# Nanobody mutants against a YdhG-like domain-containing protein

Target, a YdhG-like domain-containing protein: MNEIDQYIQNYTDEVQNLLKQVRNLIRELAPGAEECLTYGIPTFKTHVKTLVHFGAFKKHLGFYATPSGHEAFADELSKYKQGKGSVQFPLNKPLPFDLIRRMVAFRVNENQARAK

Starting nanobody, numbered sequentially along the chain: QLQLVESGGGLVQAGGSMRLSCAASGSISIDVIGWHRQAPGKQRELVAAIIVDATRYDDSVKGRFTISRDNTKNTVYLQMNSLKVEDTAVYYCARKLDVSADDWDYWGQGTQVTVSS

The predicted pose of the binder on its target:
């Protein structure tokens, strides 16, 4: 049981299911990624570089795909509360898994290109 | 031009308690805020960090220090209990805009904490 497994177990069953779905999505797109915690939230790394972070909070899921990742999807992210490299997806609405998937795929390609 | 202003430092006896405050001139609700300290002759070290309501602590302060925030006042706190002489340092509040970045973007001027035996 790794650090992200232990993190997920601290939440309600409903939130655990959402966290597992985000984690499985990332594992599918980056099957060799290192999994750890940064500042107490789930983190994936590829090629020793941060890929994405995510975490559950009281009213939202926080997703962090670096400034370049958020810029690439700025139009689709415009309806959410966000910062330079962060976005908040409300937990009282369906999570935008298709958008999350595309952002993770973007970051996978970006990290792979920079590793060459 | 975000500003961070620390307050609450001073002299305290070992075993005592103290609360530091970090007031920000703008919203900090989505950023990483960290308390760092620099003891005489030592390098500055991260003591505690908070992102939304997730927290992390250096092992030397776990169970004694608590970081928290009040978003209505744009203020982050560091509650320090069971203080030790080794906790004597200048304490700095810092803000990081990108979780993945190595560097912190904004720093306060620092507040001195002195723990006497």
């Amino acid at each position: 049981m790794n650090e992200i497994d232990q993190y997920i177990q601290n939440y309600t069953d409903e939130v655990q299911n959402l966290l597992k779905q985000v984690r499985n999505l990332i594992r599918e797109l980056a099957p060799g990624a290192e999994e750890c915690l940064t500042y107490g939230i789930p983190t994936f790394k590829t090629h020793v570089k941060t890929l994405v972070h995510f975490g559950a909070f009281k009213k939202h899921l926080g997703f962090y795909a670096t400034p370049s990742g958020h810029e690439a999807f700025a139009d689709e992210l415009s309806k959410y509360k966000q910062g330079k490299g962060s976005v908040q997806f409300p937990l009282n609405k369906p999570l935008p898994f298709d958008l999350i998937r595309r952002m993770v795929a973007f970051r996978v390609n970006e990290n792979q290109a920079r590793a060459k | 031009q975000l500003q961070l202003v620390e307050s609450g430092g001073g002299l305290v006896q070992a075993g005592g308690s103290m609360r530091l405050s970090c007031a920000a001139s703008g919203s900090i609700s989505i950023d990483v805020i960290g308390w760092h300290r620099q003891a005489p002759g030592k390098q500055r070290e991260l003591v505690a960090a908070i992102i939304v309501d997730a927290t992390r602590y250096d092992d030397s302060v776990k169970g004694r220090f608590t970081i928290s925030r009040d978003n209505t006042k744009n203020t982050v706190y560091l509650q320090m209990n069971s203080l030790k002489v080794e906790d004597t340092a200048v304490y700095y509040c810092a803000r990081k805009l990108d979780v993945s970045a190595d560097d912190w973007d904004y720093w306060g001027q620092g507040t001195q904490v002195t723990v006497s035996s």

All structures here are modeled, and every effect on binding is a prediction drawn from them, not a measurement.

## CDR3 at target His53 and CDR2 near target Phe57

The starting nanobody is the first baseline. S100R replaces a CDR3 serine that rests against target Thr50 and hydrogen-bonds to target His53. Predicted affinity decreases sharply. No reliable binding pose emerges, so the new contacts are unknown, but arginine may be too long for the space the serine occupies.

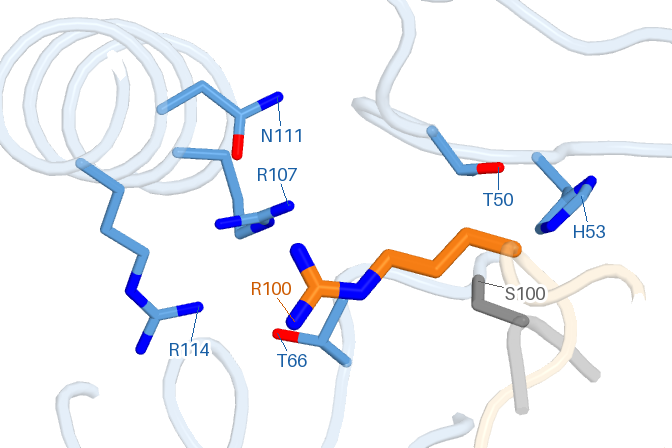
S100R, with the old side chain in gray, the new one in orange and target residues, including Thr50, His53 and Thr66, in blue. Here and below, any dashes link polar atoms that lie close in one sampled model; a bond that most other predictions lack is treated as absent in the text.

D53F changes a CDR2 aspartate that only grazes target Phe57 and Lys58. The mutant is predicted to bind far worse than the baseline. It has no dependable pose to explain why, though an aromatic neighbor on the target is evidently not enough to favor a ring here.

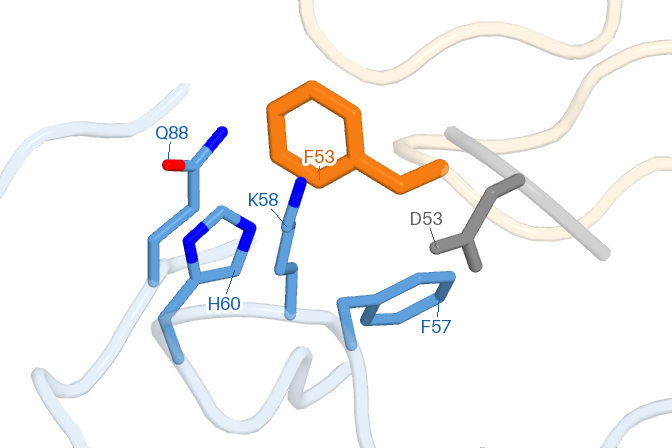
D53F beside target Phe57, Lys58, His60 and Gln88.

V52I/D53S/S100Y alters both of those binder positions along with CDR2 Val52, which lies against target Phe57 and His60. The combination underperforms in silico by a wide margin, and its placement is uncertain. Bulk at binder position 100 would be a cause shared with S100R, but the mutations cannot be judged separately.

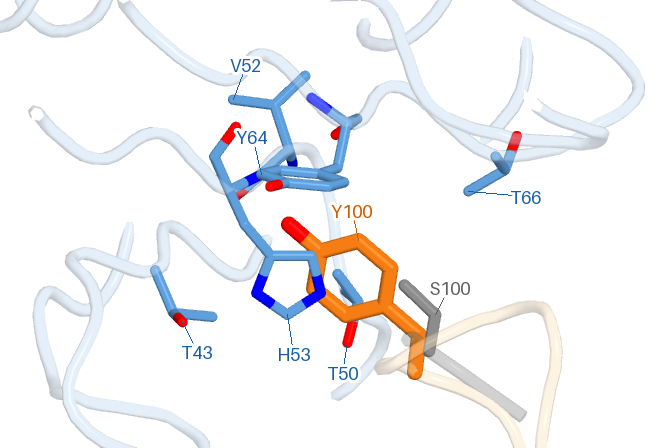
S100Y, laid onto the baseline's pose, near target Thr50, His53 and Tyr64.

## The loops around target Ile41 and Tyr64

A54R lengthens a CDR2 alanine that sits just within reach of target Tyr39, Ile41 and Phe57. It is predicted to be strongly deleterious. With no trustworthy model of the complex, either the size or the charge of arginine could be responsible.

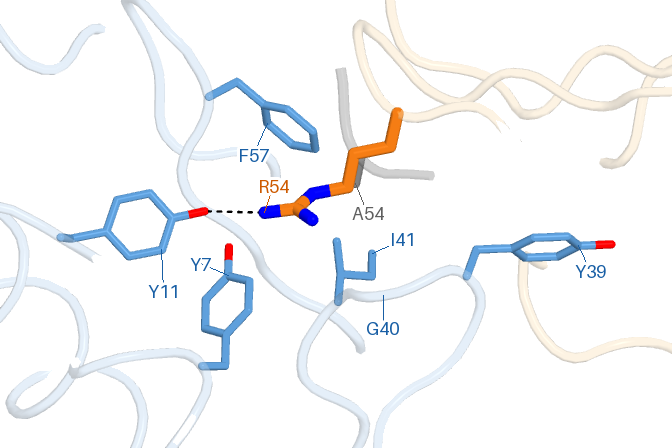
A54R among target Tyr39, Gly40, Ile41 and Phe57.

In I51R, arginine replaces the CDR2 isoleucine that nestles against target Ile41 and Tyr64. This mutant comes out far behind the baseline in the prediction. Its pose is unresolved, plausibly because a charged group is costly to bury against an aliphatic and aromatic surface.

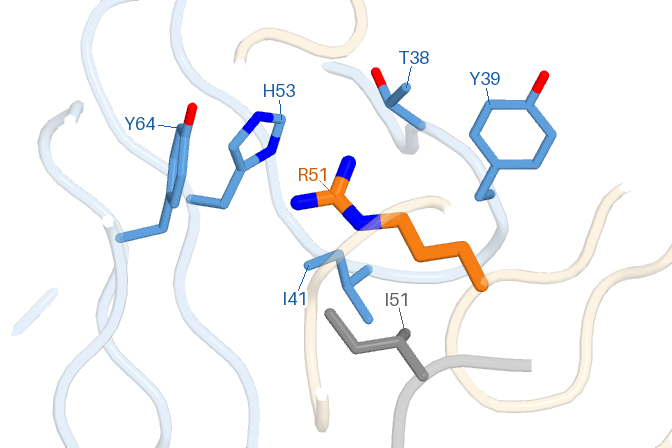
I51R with target Tyr39, Ile41, His53 and Tyr64.

I30Y/V52F/V99P spans all three binder loops. In the baseline, Ile30 meets target Gln82 and Gly83, Val52 meets target Phe57 and His60, and Val99 meets target Tyr39, His53 and Tyr64. Predicted affinity decreases greatly, and no convincing pose is found. The added rings may crowd the interface, or proline may distort CDR3.

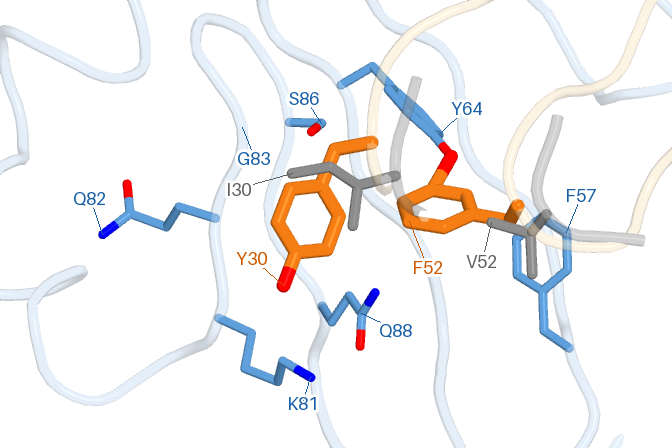
I30Y and V52F near target Phe57, Tyr64, Gln82 and Gly83.

A54W puts tryptophan in place of binder Ala54, with its faint contacts to target Tyr39, Ile41 and Phe57. The mutant is predicted to bind much worse and cannot be placed reliably. Since arginine fares similarly despite very different chemistry, limited room is a reasonable inference.

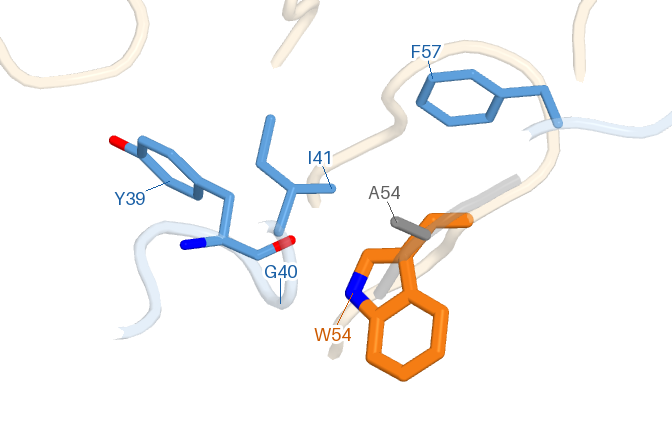
A54W next to target Tyr39, Gly40, Ile41 and Phe57.

## CDR2 at target His60 and Tyr39

V52N swaps the binder valine touching target Phe57 and His60 for a short amide. It heavily underperforms the baseline in silico, with no well-defined pose. Asparagine may give up the nonpolar contact of valine without reaching a polar partner.

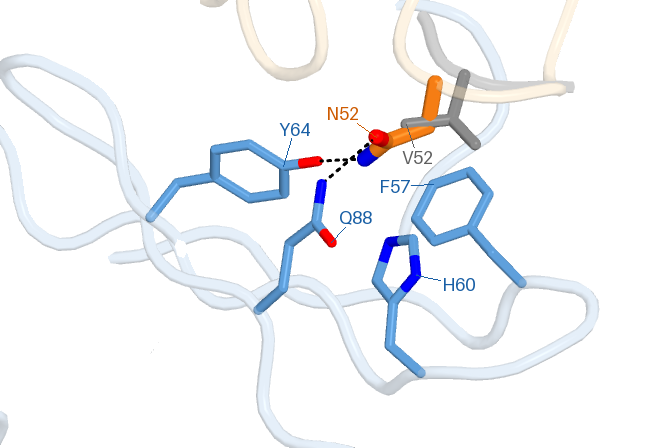
V52N facing target Phe57, His60, Tyr64 and Gln88.

V52E gives the same valine's place, against target Phe57 and His60, to a longer, acidic side chain. Predicted affinity increases, and this mutant becomes the baseline. Glu52 keeps the contact with target Phe57 and hydrogen-bonds to target His60 and Gln88. Being a methylene longer than asparagine probably lets it lie along the ring while its tip reaches polar surroundings.

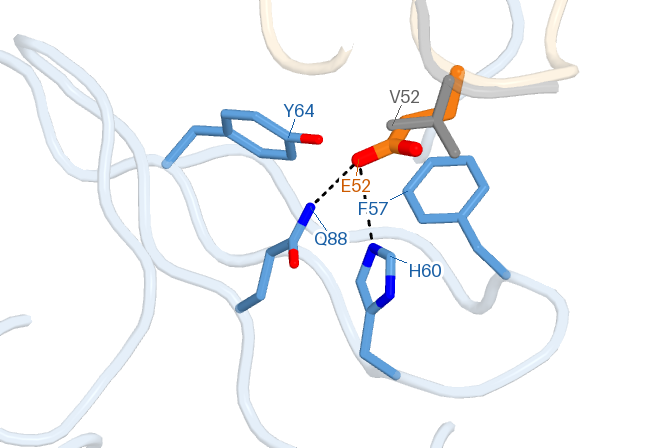
V52E facing target Phe57, His60, Tyr64 and Gln88.

R56Q, made on the V52E baseline, replaces a CDR2 arginine that leans on target Tyr39. It is predicted to be strongly beneficial, so the baseline is now V52E/R56Q. Gln56 still lies against that tyrosine and adds a hydrogen bond to its backbone. The shorter, neutral amide seems better placed to meet the target's main chain, and may cost less to bury.

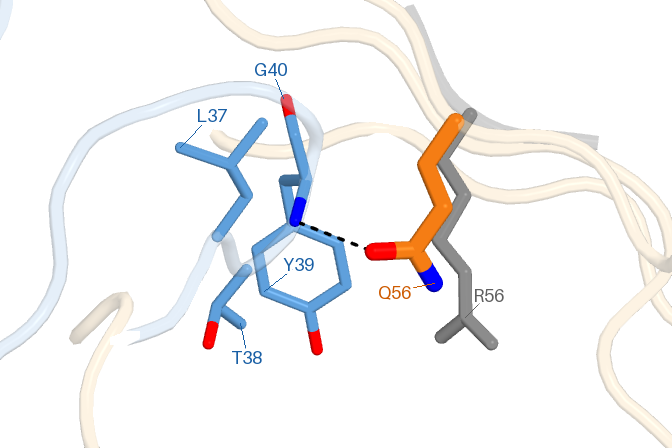
R56Q alongside target Leu37, Thr38, Tyr39 and Gly40.

E52G removes the binder side chain that contacts target Phe57 and bonds to target His60 and Gln88. The mutant comes out behind in the prediction. Gly52 hardly reaches Phe57, and binder Ser100 loses its bond to target His53. Elsewhere, binder Ile30 gains a backbone hydrogen bond to target Tyr64 and contact with target Gln88, while binder Ile51 meets target Tyr39. These gains apparently do not make up for the missing side chain.

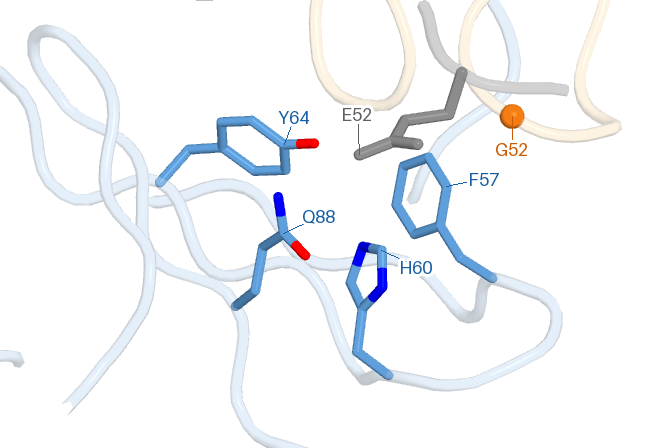
E52G with target Phe57, His60, Tyr64 and Gln88.

E52Q turns the same glutamate, with its ties to target Phe57, His60 and Gln88, into an amide of equal length. The mutation is predicted to be roughly neutral, and the baseline keeps Glu52. Gln52 stays against Phe57 without the hydrogen bonds, which suggests that length and packing matter more here than the charge or those bonds.

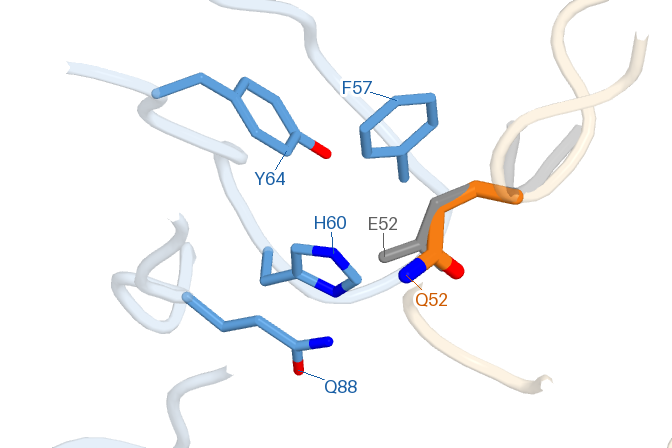
E52Q with target Phe57, His60, Tyr64 and Gln88.

## The loops around target Tyr39 and Pro67

A54H/K96I/D98W combines mutations in CDR2 and CDR3. In the current baseline, Ala54 sits against target Gly40, Lys96 hydrogen-bonds to target Tyr39, and Asp98 contacts target Pro67. Predicted affinity decreases steeply.

Binder His54 hydrogen-bonds to target Tyr7 and Tyr11 and presses against target Tyr7, Ile41 and Phe57, while binder Trp98 covers target Pro67 and Gly85. However, binder Ile96 touches target Tyr39 without bonding to it, and binder Ser100 loses its bond to target His53. Losing the lysine's bond or adding bulk at position 54 may outweigh the new contacts, though neither effect is isolated.

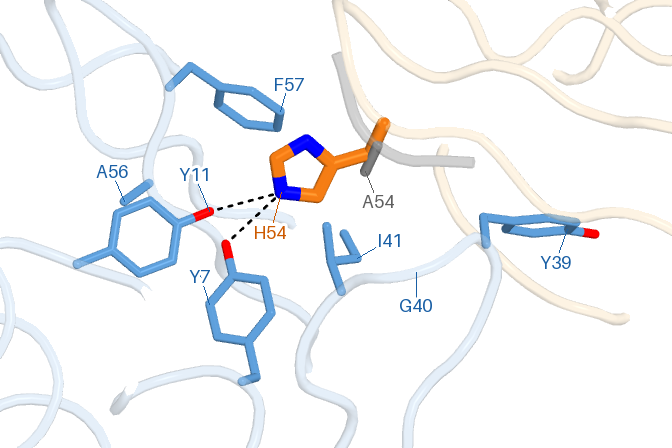
A54H among target Tyr7, Tyr11, Gly40, Ile41 and Phe57.

W104L shrinks a CDR3 tryptophan that rests on target Tyr39. The mutant is predicted to bind far worse than the baseline. Leu104 makes no consistent contact with the target, binder Val99 parts from target Tyr64, and binder Ser100 no longer bonds to target His53, although binder Ile30 settles against target Gln82 and Gln88. The large indole probably both encloses target Tyr39 and supports the shape of CDR3.

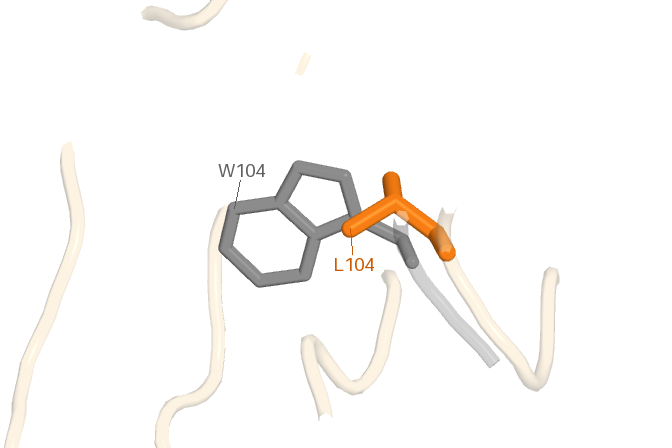
W104L, with the old binder laid onto the new pose and no target residue close enough to draw.

I30F/A49W/D98E enlarges three binder residues. In this baseline, Ile30 only skims target Lys81, Gln82, Gly83 and Gln88, Ala49 abuts target Tyr39, and Asp98 touches target Pro67. The mutant finishes far behind in the prediction.

Phe30 lies against target Gln82, Gly83 and Gln88, and Trp49 and Glu98 keep their predecessors' partners. Binder Gln56, however, loses both its packing and its hydrogen bond with target Tyr39, and binder Leu97 leaves target Lys84. One plausible reading is that Trp49 displaces Gln56, but A49W is not tested alone.

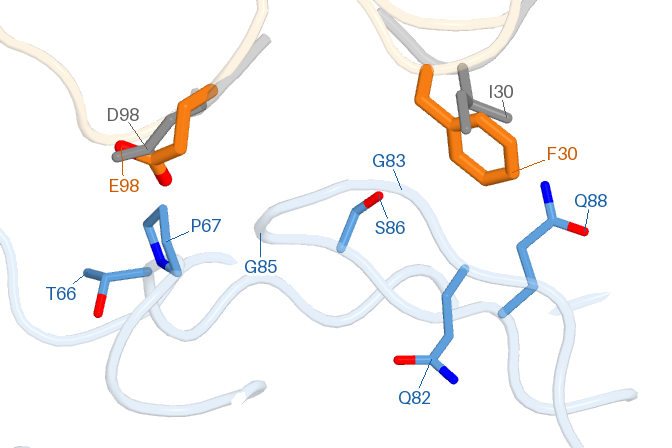
I30F and D98E near target Pro67, Gln82, Gly83 and Gln88.

I51L/D53S/D98Y changes binder Ile51, which contacts target Ile41 and Tyr64, binder Asp53, which brushes target Phe57 and Lys58, and binder Asp98, which meets target Pro67. It outperforms the baseline in silico, and all three mutations are carried forward.

Leu51 adds target Tyr39 to the isoleucine's partners, Tyr98 spans target Pro67 and Lys84, and Ser53 stays at the fringe of target Phe57. The backbone of binder Val99 gains a hydrogen bond to target Tyr39. In exchange, binder Ala49 leaves that tyrosine, and binder Glu52 and Ser100 lose their bonds to target Gln88 and His53, respectively. A closer fit around target Tyr39 and Pro67 may explain the result, though no single mutation can take the credit.

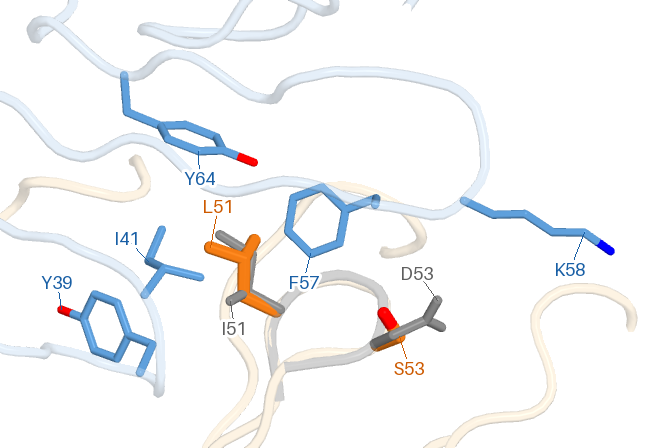
I51L and D53S with target Tyr39, Ile41, Phe57, Lys58 and Tyr64.

## The whole interface

The best design overall is I51L/V52E/D53S/R56Q/D98Y. It is predicted to bind far better than the starting nanobody, and its interface is modeled with confidence.

Its sequence: QLQLVESGGGLVQAGGSMRLSCAASGSISIDVIGWHRQAPGKQRELVAAILESATQYDDSVKGRFTISRDNTKNTVYLQMNSLKVEDTAVYYCARKLYVSADDWDYWGQGTQVTVSS

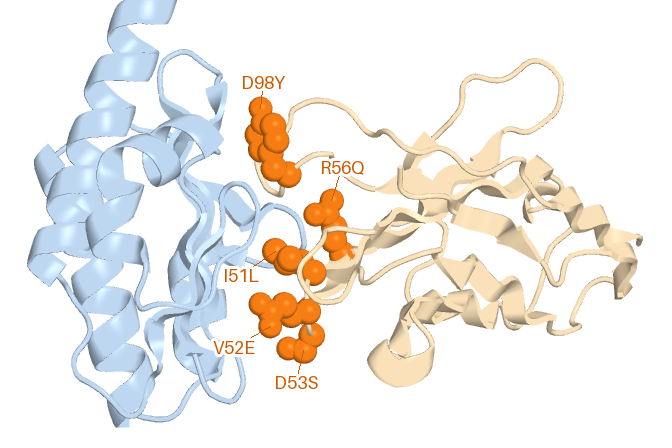
The whole final complex, with the target in pale blue, the binder in pale orange and the side chains that differ from the start as orange spheres.

The predictions favor a binder that surrounds target Tyr39. Binder Val32, Leu51, Gln56, Lys96 and Val99 all pack around it, and the last three also hydrogen-bond with it. Single mutations support glutamine over arginine at binder position 56 and tryptophan over leucine at 104.

Around that center, they favor an aliphatic residue at binder position 51 against target Ile41 and Tyr64, and a long polar one, glutamate or glutamine, at 52 along target Phe57. Tyrosine at 98, over target Pro67 and Lys84, and serine at 53 are supported only together with Leu51. Position 100 appears to suit a small residue beside target Thr50, though its bond to target His53 is dispensable.

The predictions disfavor arginine at binder positions 51 and 100, asparagine or glycine at 52, phenylalanine at 53 and bulky residues at 54. Extra contacts elsewhere appear to be a poor trade when they cost hydrogen bonds to target Tyr39.